# A nanobody against a Cellvibrionaceae histidine kinase

The starting design is a 112-residue nanobody (VHH) set against a helical surface of a histidine kinase from Cellvibrionaceae. All structures and binding changes described here are computational predictions, not observations.

Target sequence, possibly a single domain of the protein: MTSSVDAETLTMLKDVMEDDFDTLITTYVDDVVARIPRLKAALGSQNFEDLRHCAHSLKGSSSNLGALPLADLCMQVETLAKEMCVEGVEPLLTQIETEFHQVKAQLEAF

Starting binder sequence: EVQLVESGGGLVQAGGSLRLSCVASGIISEDGLMAWYRQPPGNERDWVATIMAGIKIYADSVKGRFTVSRDNAKNTLYLQMNSLEPEDTATYYCWDHENSIWGQGTLVTVSS

Modelled complex:
């Protein structure tokens, strides 16, 4: 059984944040929705600094919520951006979108 | 061992501003979830603001007036508080999620 989000991490966060947990989740989801197009635009213009910054931030927020497969994909994009490498980025952005769909469903059902 | 030390509290008139600092004395994650909470006199602890990588969220009661930020080079979390109101009077606590630790708190008193 494979999970896109680590339930132990979410349980710990919810215990501390109580009623404010939903605000964090909603804000995170909205942030990712806005960020995916920015990643695509940065790739399209070969703006590696924006690509790196955007991927780094998404990696950080995803990791904090226990969305470790998504964080790993973001890390791979960040690494390619640091190397100023275009090859392989577009398939990773597609995988990020697919994985995010699963993350969103699991966060909202939690 | 990680410790969090808040500072910058004090007495301020309504409408005034304060900046709180939370200095970590050990290793903390640069992108890690950190938060500010406050405990008004005689009441339970309330959430104020959270920072997580590039995400910042605020309680409705402080939105637009308070700004959370961090300076990773100084290992410090900040809370800029503007347009202070008497109901903002509380002891403010810093929290770090990864290490599950709280600071000792810094008292903010807002006079009318």
């Amino acid at each position: 059984m494979t999970s896109s989000v680590d339930a132990e991490t979410l349980t710990m966060l919810k215990d501390v944040m109580e009623d404010d947990f939903d605000t964090l989740i909603t804000t995170y989801v909205d942030d990712v929705v806005a960020r995916i197009p920015r990643l695509k635009a940065a790739l399209g213009s070969q703006n590696f600094e924006d690509l790196r910054h955007c991927a780094h931030s998404l990696k950080g927020s995803s990791s904090n919520l226990g969305a470790l497969p998504l964080a790993d994909l973001c890390m791979q994009v960040e690494t390619l951006a640091k190397e100023m490498c275009v090859e392989g980025v577009e398939p990773l952005l597609t995988q990020i979108e697919t994985e995010f769909h699963q993350v969103k469903a699991q966060l909202e059902a939690f | 061992e990680v410790q969090l030390v808040e500072s910058g509290g004090g007495l301020v008139q309504a409408g005034g501003s304060l900046r709180l600092s939370c200095v970590a004395s050990g290793i903390i994650s640069e992108d890690g979830l950190m938060a500010w909470y406050r405990q008004p006199p005689g009441n339970e602890r309330d959430w104020v603001a959270t920072i997580m990588a590039g995400i910042k969220i605020y309680a409705d009661s402080v939105k637009g007036r308070f700004t959370v930020s961090r300076d990773n080079a100084k290992n410090t979390l900040y809370l800029q508080m503007n347009s202070l109101e008497p109901e903002d009077t509380a002891t403010y606590y810093c929290w770090d999620h990864e290490n599950s630790i709280w600071g000792q708190g810094t008292l903010v008193t807002v006079s009318s």

Residues are numbered sequentially along each chain, not by an antibody scheme. Both chains have an Asp31.

In CDR1, binder Asp31 hydrogen-bonds to target His56, Leu33 rests on target Leu13, and both make backbone hydrogen bonds to target Asn64. In CDR2, Met52 lies among target Leu24, Ser61, Asn64 and Leu65, with Ala53 over target Gly60 and Ser61. Binder Ile55 covers target Thr27, Tyr28 and Asp31, while Ile57 covers target Thr23, Leu24 and Thr27.

In CDR3, Trp95 meets target Val16 and His97 meets target Leu13. From the framework, Tyr37 hydrogen-bonds to the backbone of target Val16, and Trp47 leans on target Asp20.

Each trial swaps residues in the working design, the best binder so far, and is compared with it.

## Across the CDR loops

Trial 1. Here's what L33R+I55Y+H97R does in the model: it lowers affinity sharply. The variant has no reliable pose, so its contacts cannot be read. Binder Leu33 and His97 both adjoin target Leu13, a poor partner for charged arginines, and tyrosine needs more room than Ile55. Any of these changes could be responsible.

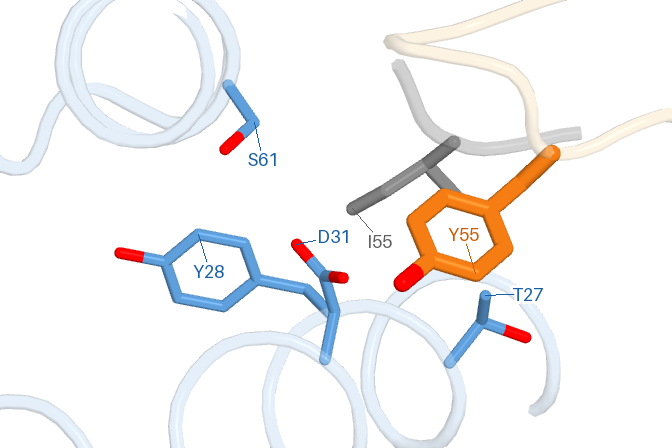
I55Y beside target Thr27, Tyr28, Asp31 and Ser61, with the old side chain gray, the new one orange and target residues blue. Throughout, dashed lines are the polar contacts of just the one model drawn; the text goes by what most predictions agree on, which may be fewer bonds.

Trial 2. As for G32Q+T50E+A53F, the binder is predicted to bind more loosely. Again the model cannot place it with confidence. Binder Ala53 sits against target Gly60 and Ser61, where a ring may not fit. The other swaps add bulk near target Asn64 and charge near target Met17, so the cause stays open.

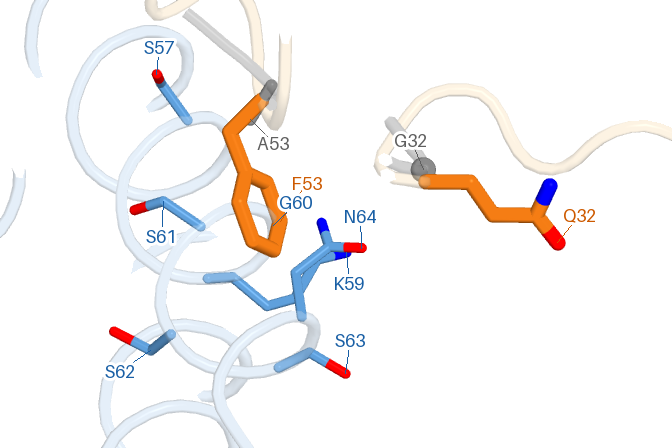
A53F and G32Q, laid onto the earlier design's pose, near target Gly60, Ser61 and Asn64.

Trial 3. Under D31E+L33F+I57L, predicted affinity moves steeply downward. No dependable pose emerges. Each swap keeps its chemical class but alters reach or shape, and binder positions 31 and 33 both hold target Asn64 through their backbones. Displacing that stretch is a plausible but unproven explanation.

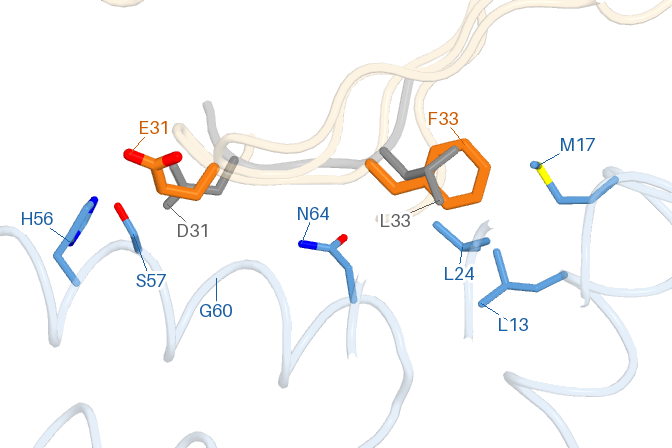
L33F and D31E with target Leu13, Leu24, His56 and Asn64.

Trial 4. With N99R, the binder is expected to bind about as tightly as before. Neither asparagine nor arginine at this CDR3 position keeps up a contact with the target, which probably explains the indifference. Binder Asp31 picks up target Gly60, to no evident benefit, and the swap is not kept.

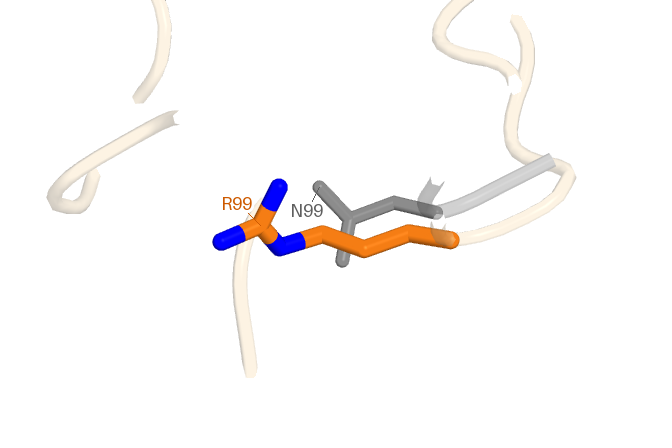
N99R, with no target residue close enough to be drawn.

Trial 5. The modelled grip of the D31G+G32N+L33F variant loosens greatly. Its position on the target is uncertain. Glycine removes the binder side chain that bonds to target His56, and moving the loop's glycine from 32 to 31 may change how CDR1 bends. L33F recurs from trial 3, but neither trial isolates it.

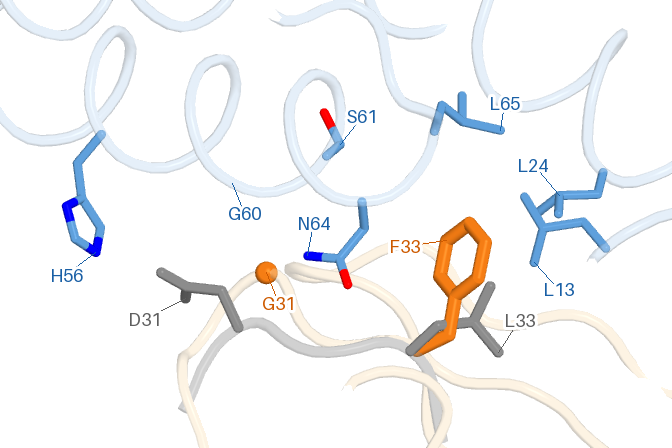
L33F and D31G with target Leu13, His56, Gly60 and Asn64.

## The CDR2 turn and CDR1

Trial 6. Here's what G54D is predicted to do: it raises affinity substantially. Binder Gly54 only grazes target Ser57, whereas aspartate hydrogen-bonds to it and forms a salt bridge with target Arg35. A short acidic side chain suits this spot, with a hydroxyl and a positive charge both in reach. Binder Met52 also gains target Tyr28, and binder Asp31 gains target Gly60. G54D enters the working design.

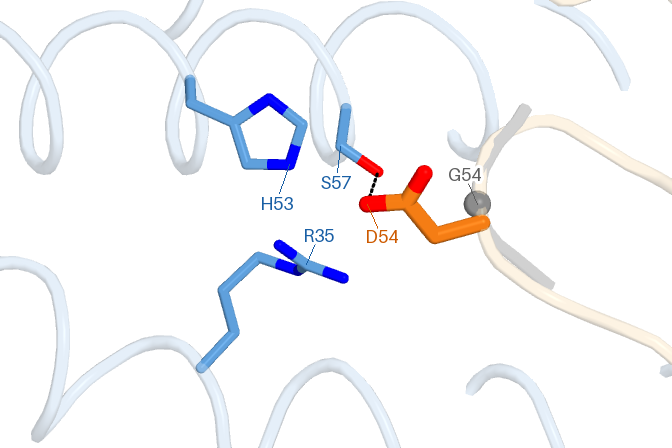
G54D with target Arg35, His53 and Ser57.

Trial 7. In the case of L33Y, the model has the binder holding the target more loosely. Tyrosine keeps the contact with target Leu13 and the backbone bond to Asn64, and it reaches target Met17 and Leu24. However, it gives up leucine's packing against Asn64, and binder Met52 loses target Tyr28. The larger ring may unsettle the neighbouring fit, so Leu33 stays.

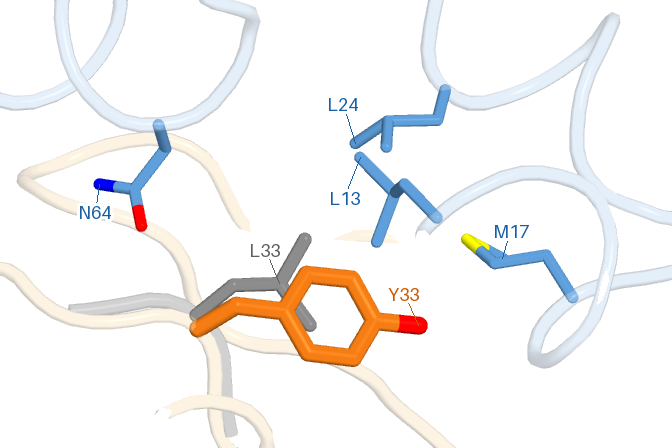
L33Y among target Leu13, Met17, Leu24 and Asn64.

Trial 8. Under D31Q+I57L, computed affinity hardly moves. Binder Gln31 bonds to the backbone of target His56, lies against that residue and preserves aspartate's links to Gly60 and Asn64. Binder Leu57 retains target Leu24 and Thr27 but lets go of Thr23. Both seem adequate substitutes, although opposing effects could cancel. Neither is carried forward.

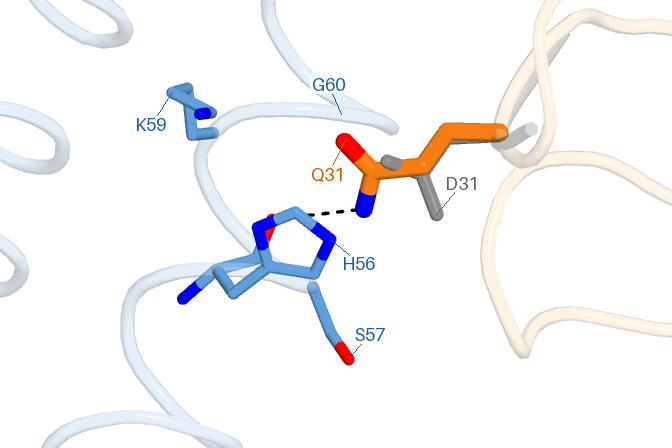
D31Q with target His56, Ser57, Lys59 and Gly60.

## CDR3 and outlying loop positions

Trial 9. With K56L+S100N, the binder is expected to bind more tightly. Binder position 56 has no lasting target contact before or after. At 100, asparagine settles against target Met12, which serine only brushes, and binder His97 now meets Met12 too. Elsewhere, binder Leu33 trades target Leu13 for Leu24, and Ile57 loses target Thr23.

Better coverage of Met12 is a reasonable explanation, but the swaps cannot be separated. Both join the working design.

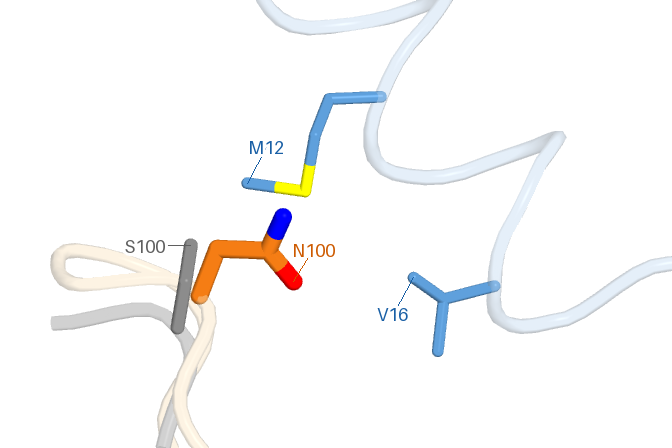
S100N beside target Met12 and Val16.

Trial 10. The predicted grip of the S29D+H97F+E98L variant tightens. Binder His97 touches target Met12 and Leu13 and, at this stage, bonds to the backbone of target Asn64. Phenylalanine forfeits that bond but extends the packing to target Thr9, and a nonpolar ring suits this largely greasy helix face.

Binder positions 29 and 98 stay out of steady contact. H97F therefore offers the clearest structural explanation, though indirect effects of the other swaps remain possible. All three are kept.

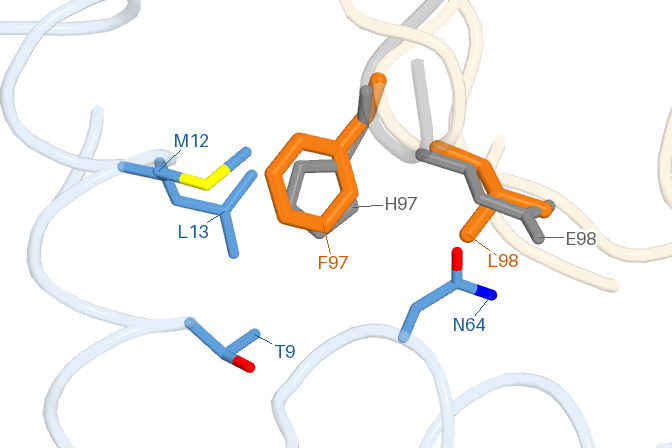
H97F and E98L with target Thr9, Met12, Leu13 and Asn64.

## The surface around target Leu13, Leu24 and Tyr28

Trial 11. Here's what L33D+I57T does to predicted affinity: it lowers it severely. The model finds no convincing arrangement for the complex. In the working design, binder Leu33 touches target Leu13, Leu24 and Asn64, while Ile57 touches target Leu24 and Thr27. Burying a carboxylate among leucines is likely to be costly, and threonine offers less nonpolar surface than isoleucine. Their shares of the loss are unknown.

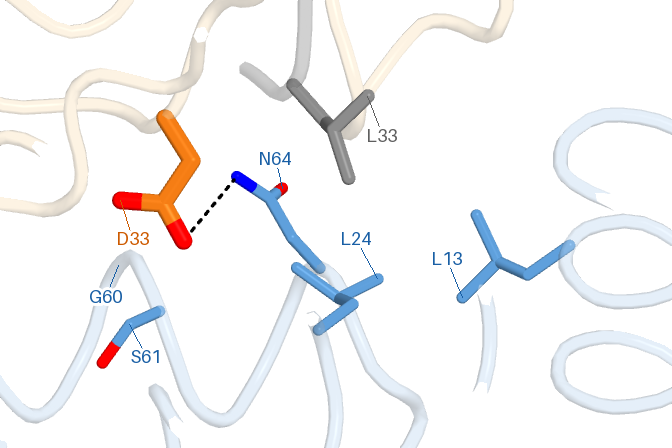
L33D near target Leu13, Leu24 and Asn64.

Trial 12. As for W95Y, the binder is predicted to bind far more loosely. Binder Trp95 spans target Leu13 and Val16, but tyrosine reaches only Val16. Binder Phe97 shifts from target Thr9 and Met12 toward Val16 and Met17, and framework Trp102 loses its contact with target Val16. The broad indole appears both to cover the helix and to position the surrounding rings.

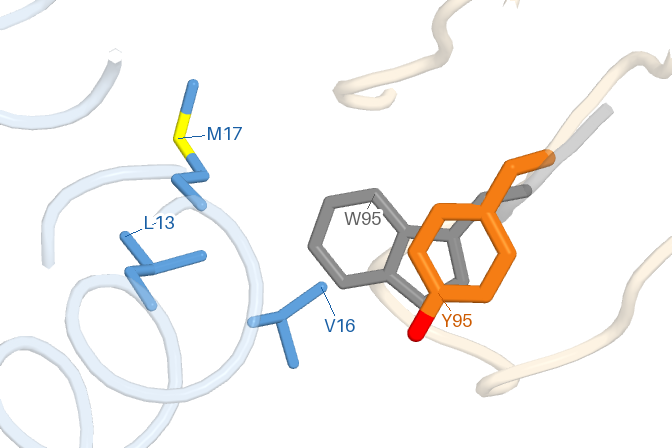
W95Y with target Leu13, Val16 and Met17.

Trial 13. Under I55S, modelled affinity drops a long way. Binder Ile55 lies against target Tyr28 and Asp31, whereas serine loses Tyr28 and scarcely reaches Asp31. Binder Asp54 packs closer to target Ser57 and escapes the like charge of target Asp31, but this does not compensate. The lost nonpolar bulk against Tyr28 is the likely cause.

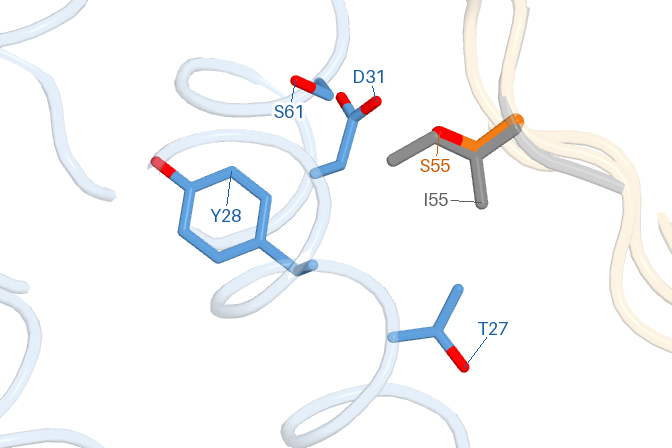
I55S with target Thr27, Tyr28, Asp31 and Ser61.

Trial 14. With G32S+M52H+I57S, the binder is expected to bind much less tightly. Binder His52 retains most of methionine's neighbours and adds a bond to the backbone of target Ser61, but loses target Tyr28. Binder Ser57 leaves target Leu24 and only skims Thr27. Position 32 remains marginal to target Asn64.

Binder Ala53 and Trp102 also lose target Gly60 and Val16, respectively. The combined result suggests that a new hydrogen bond cannot replace this much packing.

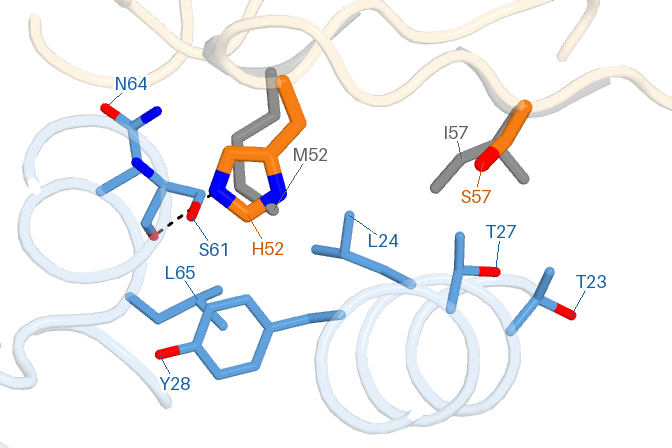
M52H and I57S with target Leu24, Thr27, Tyr28 and Ser61.

Trial 15. The computed grip of the D31T+L33V+F97L variant loosens drastically. Binder Thr31 no longer engages target His56. Val33 loses both target leucines and the backbone bond to Asn64, while Leu97 abandons target Thr9, Met12 and Leu13 for Val16. Gains elsewhere, including binder Leu98 against target Met12, do not make up the difference. The replacements seem to lack the reach of the originals, though no single swap can be blamed.

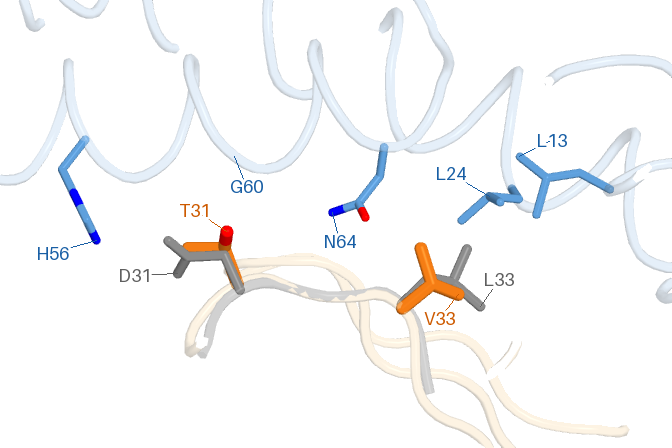
D31T and L33V with target Leu13, Leu24, His56 and Asn64.

Trial 16. Here's what L33S does in the model: it lowers affinity greatly. Binder Ser33 still touches and hydrogen-bonds to target Asn64, but leucine's backbone bond and its contacts with target Leu13 and Leu24 are gone. Binder Phe97 also slips off target Thr9 and Met12. This single swap suggests that Leu33 both fills a nonpolar gap and helps keep CDR3 seated.

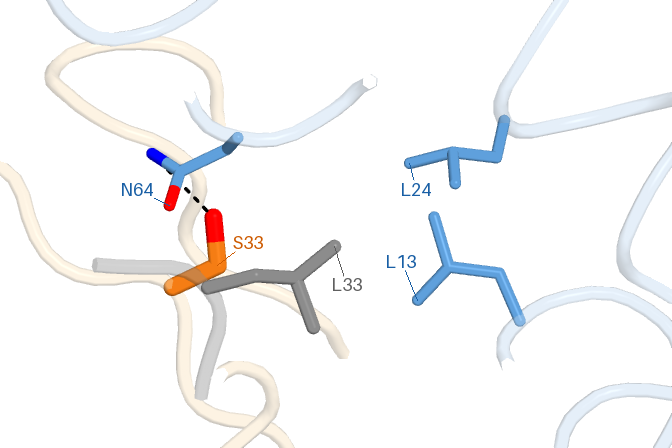
L33S with target Leu13, Leu24 and Asn64.

## The whole interface

The best design overall is the working design from trial 10, carrying S29D+G54D+K56L+H97F+E98L+S100N. It is predicted to bind far more tightly than the start, with a confidently modelled interface.

Final binder sequence: EVQLVESGGGLVQAGGSLRLSCVASGIIDEDGLMAWYRQPPGNERDWVATIMADILIYADSVKGRFTVSRDNAKNTLYLQMNSLEPEDTATYYCWDFLNNIWGQGTLVTVSS

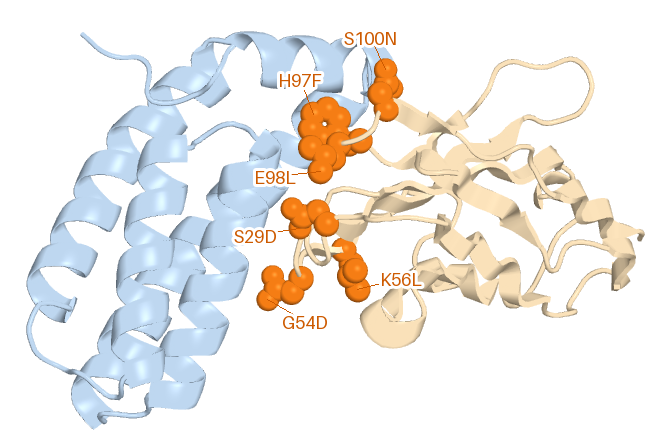
The final complex, with the target pale blue, the binder pale orange and side chains that differ from the start shown as orange spheres.

## What this target wants from a binder

The predictions favor a well-fitted nonpolar centre. Binder position 33 does best with leucine between target Leu13, Leu24 and Asn64, as both tyrosine and serine fare worse. Position 95 favors tryptophan across target Leu13 and Val16, and position 55 favors isoleucine against target Tyr28.

At the polar edge, the predictions favor aspartate at binder 54, paired with target Arg35 and Ser57 despite the nearby target Asp31. This is the clearest gain from a single swap.

Other preferences rest on combined swaps. They point to phenylalanine at binder 97 and asparagine at 100 near target Met12, methionine at 52, a small residue at 53, and isoleucine or leucine at 57. At binder 31, aspartate or glutamine can bond to target His56 while the backbone holds Asn64.

The predictions argue against shrinking the central hydrophobic side chains, placing charge among the target's leucines, or trading packing for a hydrogen bond. Even a swap within a chemical class can be costly when it changes the shape that neighbouring residues rely on.